The target is a DUF2147 domain-containing protein from an unclassified Devosia, and DUF marks a domain of unknown function. The site to be bound combines an oily patch on its strands with nearby loops and several acidic side chains. Every structure and every verdict below is computed, a forecast of interface quality that no experiment has tested.

Target sequence: MLKAIAWGLVTMLLSMVPEWAKAEEPALAGRWTSADRSSVIEIAGCADMAGALCATVLADKPAAGEPSLAGKLVGVNFAPIRGGWAGQILTGDGSALPATITLPNITQLDLKVCMMAVFCDEISYYRVGG

Starting binder, 79 residues: NSSLEEKKRELERKMRELIDFFLRMMYRQFRKIAQQSGLGDEEARELALALARSSFAFRIFIRIFRRLERALEEVEAQL

Backbone model:
């Protein structure tokens, strides 16, 4: 009867997760290291916003006696724009700095951060394991 | 010459603006700590400075400031 065929089709559709859907994770997601390998950041989905990416320091090599940034959320709300992602770098006083991320290639991430809109800097990171 | 002196003054102005921006951020952090922690003013100021120096934003500030400092040194060498 039609009910049995319909349940079979629903079960089959629910069990079919296309391999291409798994391969569509954001290109920005993953782990990235600084050029001197002194820090590693992880970029992943934000806990409180679907479709946005956040940046957390996973590892940091501070000087003796200085606090590490390891575990600290440092970037929030990165969302797609033309040519990259736009988001914010946290300052720790409740404010944030505008930032953009571009990927000139699959192994390199360029972070641009501006203070007061006009004092800008660009920092490059490289994909871990890449 | 007068063109190099103008460039020197502009770089010095930019460096002062950047320092003032960071000092305002540190002052806001100091007030937040003093209000929330019960620490005395000296201890709150020292903690705010330590947190600021260990922040990602401070690392970016230092990179920008050093670039301006090098530009100023180059101008001063030509005067």

On the target, the oily patch includes V74, I89, L97, L111, V113 and M115. F119 offers an aromatic surface, P67 and T91 to S95 lie in loops, and D60, D93 and D121 carry negative charge. The binder is a helical minibinder that makes most of its contacts through helices 1 and 3. All edits are to the binder, and each variant is compared with the working design, the best so far.

In helix 1, M25 packs against the target's T91 and D93. In helix 3, F56 covers L69, V74, I89 and L111, while I60 meets V113 and M115. Is there any binding benefit from M to F at position 25, F to L at 56 and I to V at 60, made together?

None is predicted; the trio is a large liability, and the working design stays as it is. The model no longer settles on a way to dock the binder, so there are no new contacts to read. Three edits changed at once, and nothing here says which one matters.

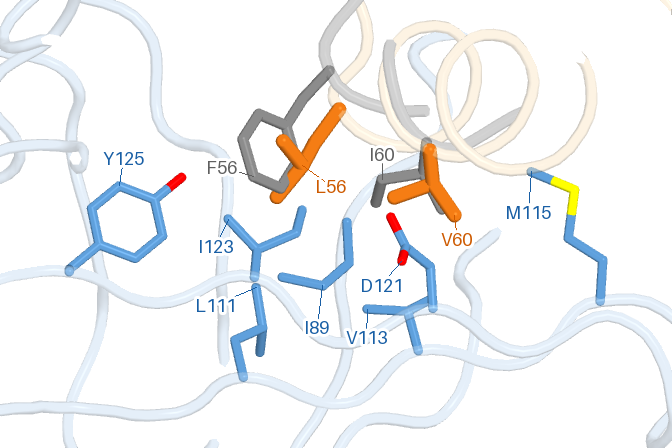
F to L at position 56 and I to V at 60, near the target's I89, L111, V113, M115, D121, I123 and Y125; old side chains are gray, new ones orange, target residues blue. The close-ups each come from a single predicted structure, whose polar contacts are dashed; some don't hold up in repeat predictions, and the text doesn't count them.

K14 lies along the target's F119, and A57 touches T91. R63 pairs its charge with D121, packs on D121 and I123, and hydrogen-bonds to the backbone of E122. True or false: K to I at position 14, A to S at 57 and R to Y at 63 strengthen binding to the target?

False; binding is predicted to get much weaker, and the edits are dropped. Again no dependable pose emerges. Tyrosine cannot replace arginine's positive charge beside D121, which may contribute, but the other two edits are not ruled out.

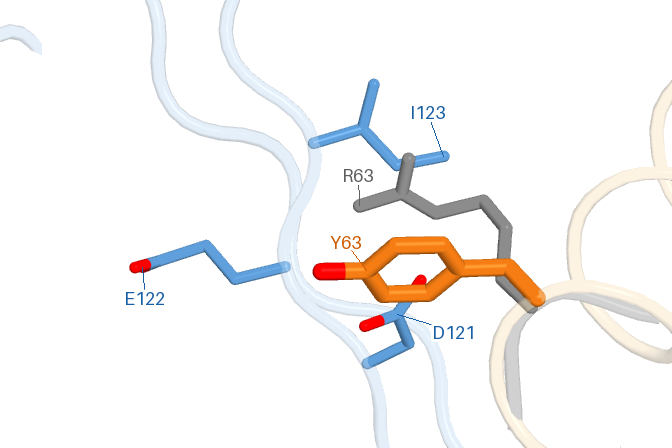
R to Y at position 63, laid onto the earlier design's pose, with the target's D121, E122 and I123.

R28 forms a salt bridge with the target's D93. F56 and I60 still cover the oily patch, F56 on L69, V74, I89 and L111, and I60 on V113 and M115. Would R to I at position 28, F to S at 56 and I to K at 60 make the binder better?

Probably not; it looks far worse in the prediction, and the working design is unchanged. The docking is lost. The likely reason is that the set removes a charge partner for D93 and puts polar or charged groups against oily residues, though the edits cannot be separated.

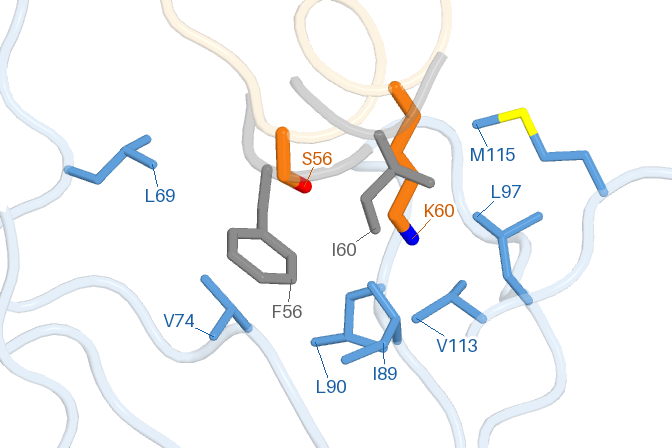
F to S at position 56 and I to K at 60, laid onto the earlier design's pose, with the target's L69, V74, I89, L90, L97, V113 and M115.

F21, in helix 1, packs on the target's L97, M115 and M116. This variant has a single edit. Hey, F to M at position 21: good idea or bad idea for binding?

Bad idea; predicted binding drops, and F21 stays. M21 keeps M115 and M116 but loses L97, while the binder's I64 picks up M115. Methionine is oily too, so the loss probably reflects the missing aromatic ring and its contact with L97.

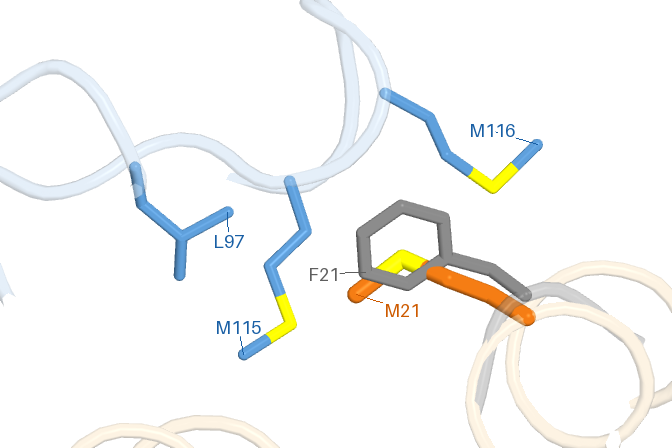
F to M at position 21, with the target's L97, M115 and M116.

One turn earlier in helix 1, E17 rests its acidic side chain against the target's F119. Is there any binding benefit from E to M at position 17, made alone?

Yes, a predicted benefit, and M17 joins the working design. It packs on both M116 and F119, although L68 lets go of F119. An oily side chain probably suits these two neighbors better than a charged one.

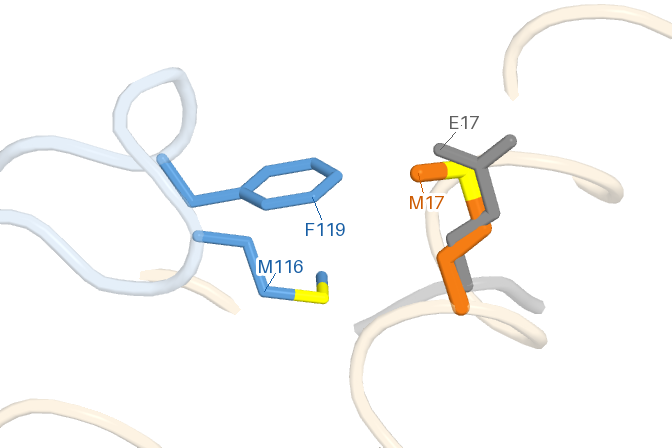
E to M at position 17, with the target's M116 and F119.

Q29 hydrogen-bonds to the backbone of the target's G92 and packs on D93. I64 packs on F119, C120 and D121, and R66 has no steady contact. True or false: Q to Y at position 29, I to K at 64 and R to Y at 66 strengthen binding to the target?

False; the modelled binding gets much weaker, and none of the three is kept. Y29 still reaches the loop, through the backbone of T91 and by packing on G92 and D93. K64 keeps only D121, so losing oily contact with F119 may be part of the cost, but the edits came together.

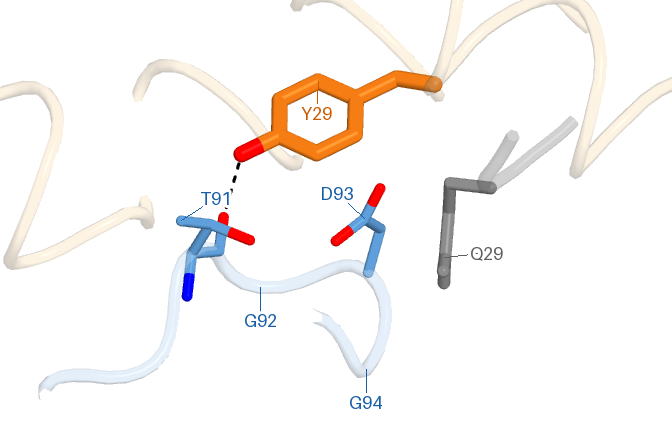
Q to Y at position 29, with the target's T91, G92, D93 and G94.

S54 only grazes the target's P67, L69 and K72. F56 packs on L69, V74, I89 and L111, and I60 on V113 and M115. Would S to A at position 54, F to L at 56 and I to V at 60 make the binder better?

Probably, yes: the prediction improves, and all three edits are carried forward. A54 packs on P67, L56 keeps V74 and I89, and V60 keeps both its partners. Smaller oily side chains seem to suit this patch. L56 and V60 failed earlier alongside F25, which puts F25 under suspicion, although M17 and A54 are also new since then.

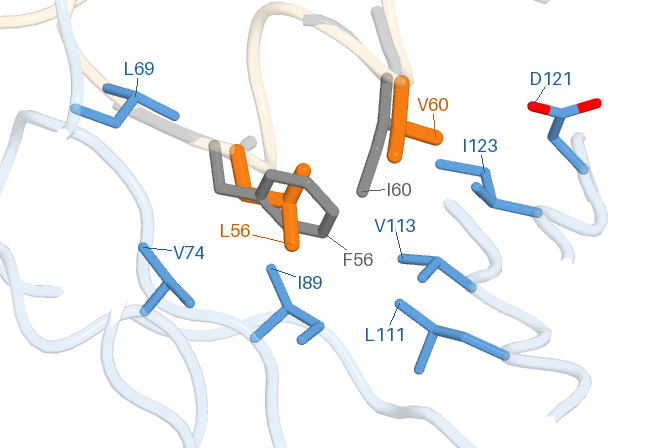
F to L at position 56 and I to V at 60, with the target's L69, V74, I89, L111, V113, D121 and I123.

M25 packs on the target's T91 and D93, and S55 on T91. R53, in helix 2, packs on P67 and hydrogen-bonds to the backbone of G65. Hey, M to I at position 25, R to K at 53 and S to T at 55: good idea or bad idea for binding?

Good idea; predicted affinity rises, and all three enter the working design. I25, K53 and T55 keep the old packing, though the bond to G65 goes. R28 now packs on D93 and Q29 on G92. The contacts barely explain the gain, and no single edit can claim it.

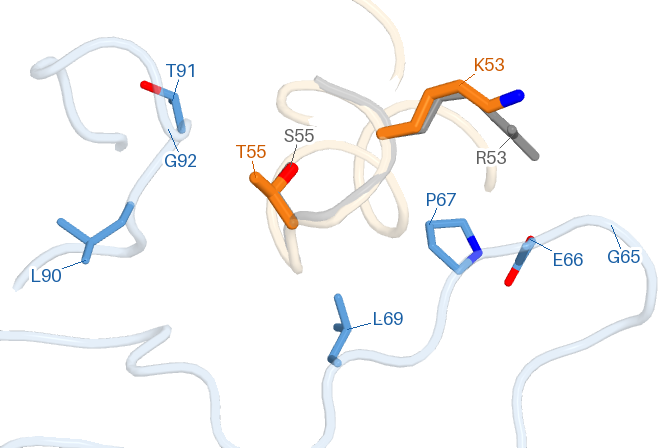
S to T at position 55 and R to K at 53, with the target's G65, E66, P67, L69, L90, T91 and G92.

S2 has no steady contact, K14 packs on the target's F119, and Q29 packs on G92 and D93 while hydrogen-bonding to the backbone of G92. Is there any binding benefit from S to L at position 2, K to S at 14 and Q to R at 29?

None; the combination is a predicted liability, and the working design holds. S14 still touches F119, and R29 bonds to the backbone of T91 instead of G92. Elsewhere, M17 loses F119, and K53 and A54 lose P67. Those losses may explain the drop, but not which edit causes it.

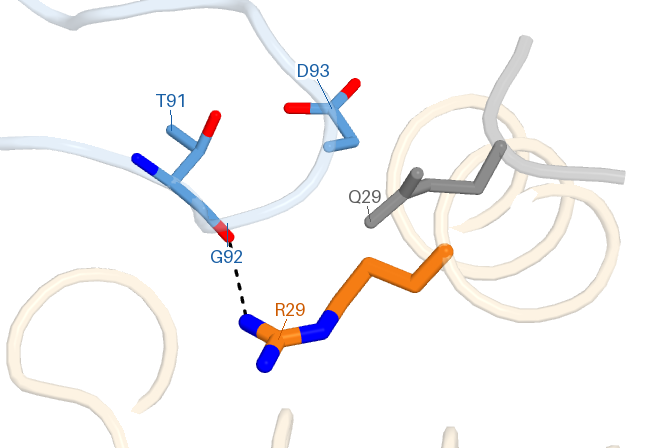
Q to R at position 29, with the target's T91, G92 and D93.

E10 and Q78 have no steady contact with the target. Q29 holds G92 and D93 as before. True or false: E to V at position 10, Q to R at 29 and Q to R at 78 strengthen binding to the target?

False; binding is predicted to be essentially unchanged, so the edits are not adopted. R29 bonds to the backbones of T91 and G92 and keeps its packing, while V10 and R78 touch nothing steadily. The similar contacts probably explain the similar result.

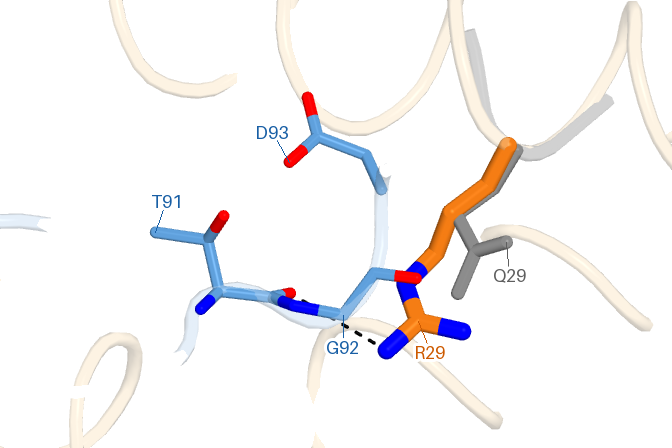
Q to R at position 29, with the target's T91, G92 and D93.

K14 packs on the target's F119, F21 on L97, M115 and M116, and K32 hydrogen-bonds to the backbone of D93. Would K to S at position 14, F to E at 21 and K to A at 32 make the binder better?

Probably not; it looks far worse in the model, and the old residues stay. No trustworthy pose remains. A negative charge among oily residues at position 21 is a likely problem, but the other two edits may also contribute.

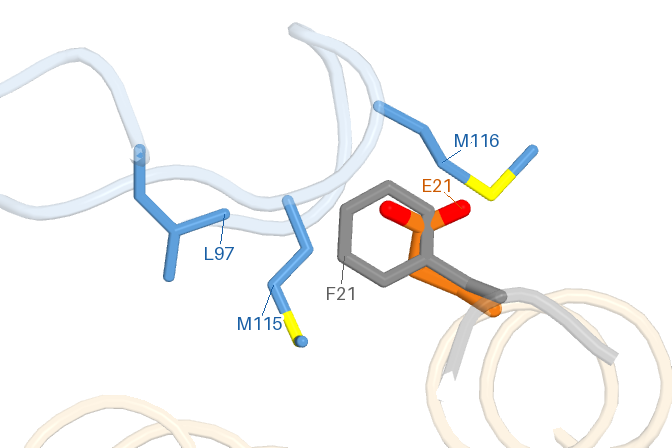
F to E at position 21, with the target's L97, M115 and M116.

F30 sits in helix 1 without steady contact with the target. Hey, F to Y at position 30: good idea or bad idea for binding?

Neither, really. Predicted binding holds steady, and F30 is retained. Y30 touches nothing either. Q29 loses its packing on G92 and K53 its packing on P67, yet the forecast hardly moves, which suggests that those two contacts matter little by themselves.

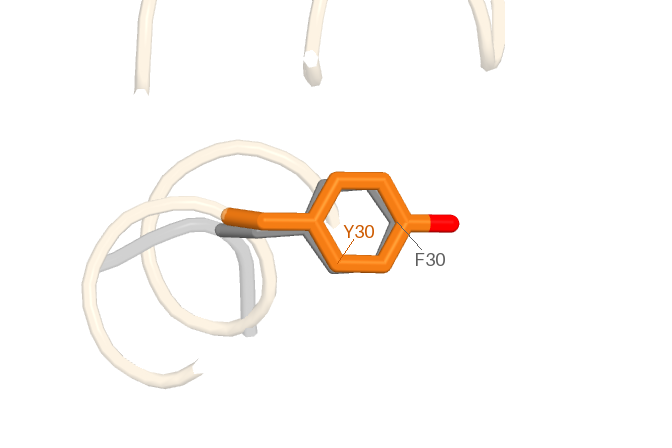
F to Y at position 30, with no target residue close enough to be drawn.

Q29 holds the target's G92 and D93, and K53 packs on P67. R67, in helix 3, forms a salt bridge with D121 and hydrogen-bonds to the backbone of C120. Is there any binding benefit from Q to H at position 29, K to E at 53 and R to E at 67?

None; this is a large predicted liability, and the set is rejected. The pose is lost. E67 would set a negative charge against D121's own, a plausible source of repulsion, though the three edits remain tangled.

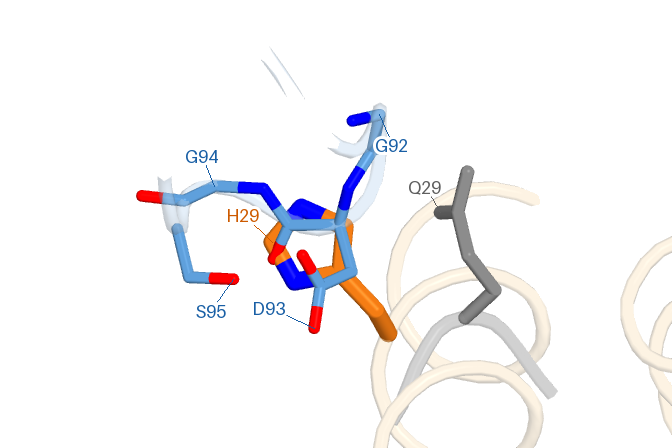
Q to H at position 29, laid onto the earlier design's pose, with the target's G92, D93, G94 and S95.

L18 packs on the target's M116 and F119, F21 on L97, M115 and M116, and R28 both packs on D93 and forms a salt bridge with it. True or false: L to H at position 18, F to A at 21 and R to I at 28 strengthen binding to the target?

False; binding is expected to become much weaker, and the working design stands. The model finds no reliable docking. The set trims oily surface and removes a charge partner for D93, either of which could hurt.

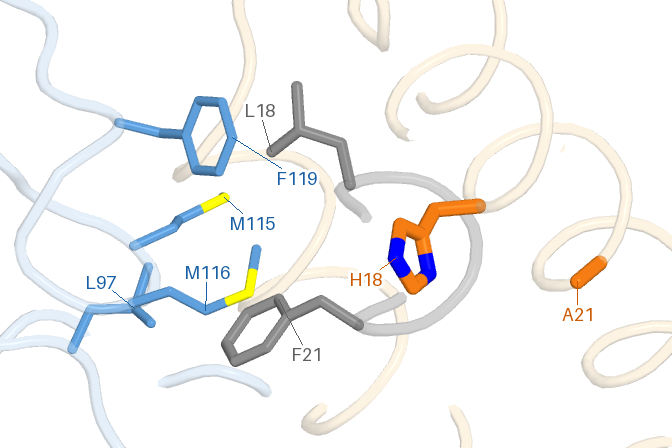
L to H at position 18 and F to A at 21, laid onto the earlier design's pose, with the target's L97, M115, M116 and F119.

K14 packs on the target's F119, F21 on L97, M115 and M116, and K53 on P67. Would K to G at position 14, F to Y at 21 and K to H at 53 make the binder better?

Probably not; it looks far worse by prediction, and nothing is carried forward. The pose is unreliable once more. Y21 keeps an aromatic ring but adds a polar group facing oily residues, and G14 has no side chain to lay on F119. Either could matter.

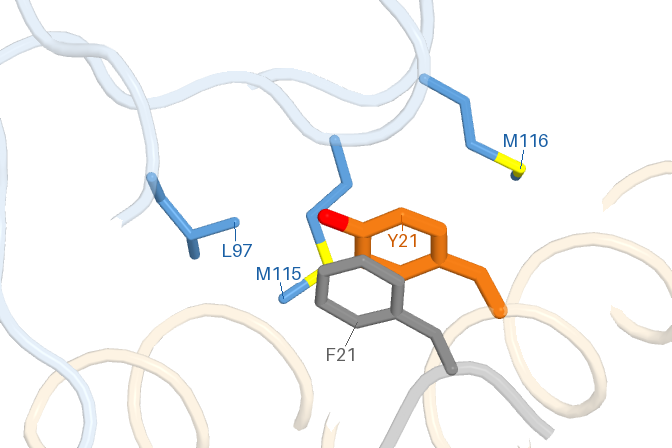
F to Y at position 21, with the target's L97, M115 and M116.

Q29 bonds to the backbone of the target's G92 and packs on G92 and D93. This time its edit comes alone. Hey, Q to R at position 29: good idea or bad idea for binding?

Bad idea; predicted binding drops sharply, and Q29 stays. R29 forms a salt bridge with D93 but gives up G92, while I25 loses T91 and D93 and R28 loses its packing on D93. Perhaps the new charge competes with R28 for the same acid. Why the edit looked harmless alongside V10 and R78 is not explained by the contacts.

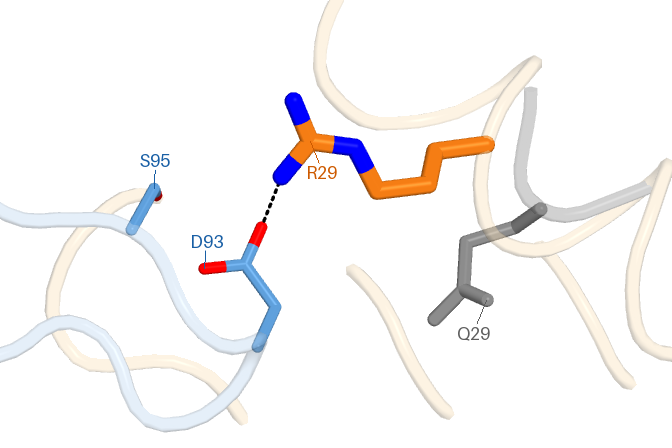
Q to R at position 29, the old binder laid onto the new pose, with the target's D93 and S95.

K14 packs on the target's F119, and here it changes alone. Is there any binding benefit from K to I at position 14?

None; it is a large predicted liability, and K14 stays. The model gives no dependable pose. Isoleucine is oily and could in principle pack on F119, so the listed contact does not explain the loss. Lysine's charge or length may matter.

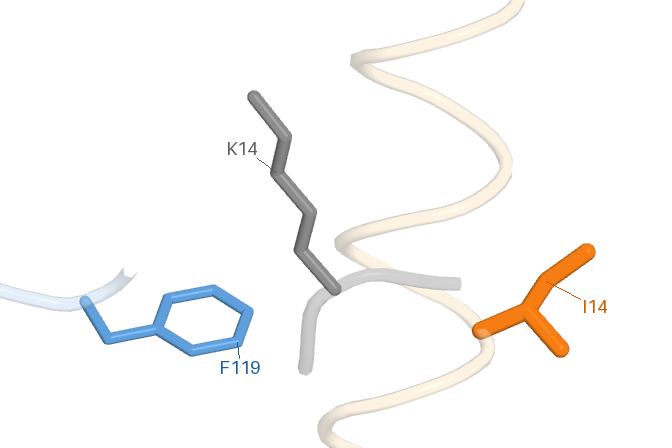
K to I at position 14, laid onto the earlier design's pose, with the target's F119.

The best design overall is therefore the one that carries M17, I25, K53, A54, T55, L56 and V60, and it is predicted to be far better than the start.

Best design: NSSLEEKKRELERKMRMLIDFFLRIMYRQFRKIAQQSGLGDEEARELALALAKATLAFRVFIRIFRRLERALEEVEAQL

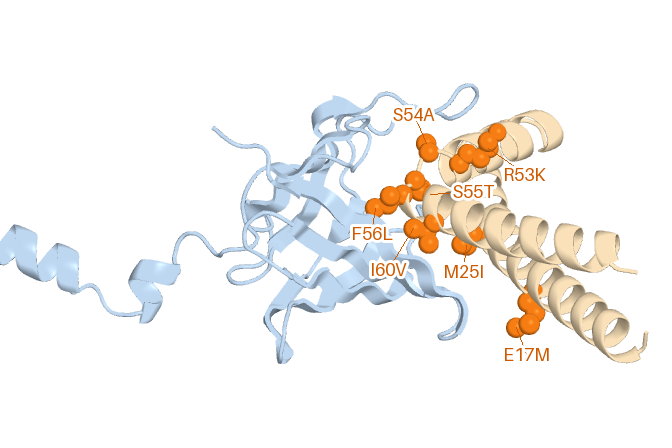
The whole complex, target pale blue and binder pale orange, with the side chains that differ from the start shown as orange spheres.

What does this target want from a binder? The predictions favor oily side chains over the strand patch and F119. M17 is the clearest gain, since it was tested alone. F21 is best left as phenylalanine: methionine alone is worse, and E, A and Y all sit in failed sets. L56 and V60 work in the current design, but their gain is shared with A54. I25, K53 and T55 likewise share theirs.

Around the acids, the predictions favor positive charge: R28 at D93, and R63 and R67 at D121. Edits that removed these arginines always came in failing groups, so the support is suggestive rather than isolated. Q29 is best kept at the G92 loop, because arginine there gives anything from no change to a large loss. K14 is also best kept, since every variant that replaced it looks worse, including isoleucine alone. What to avoid, then, is polar or charged groups against the oily patch, negative charge near D121, and spending edits on positions such as 30 that never touch the target.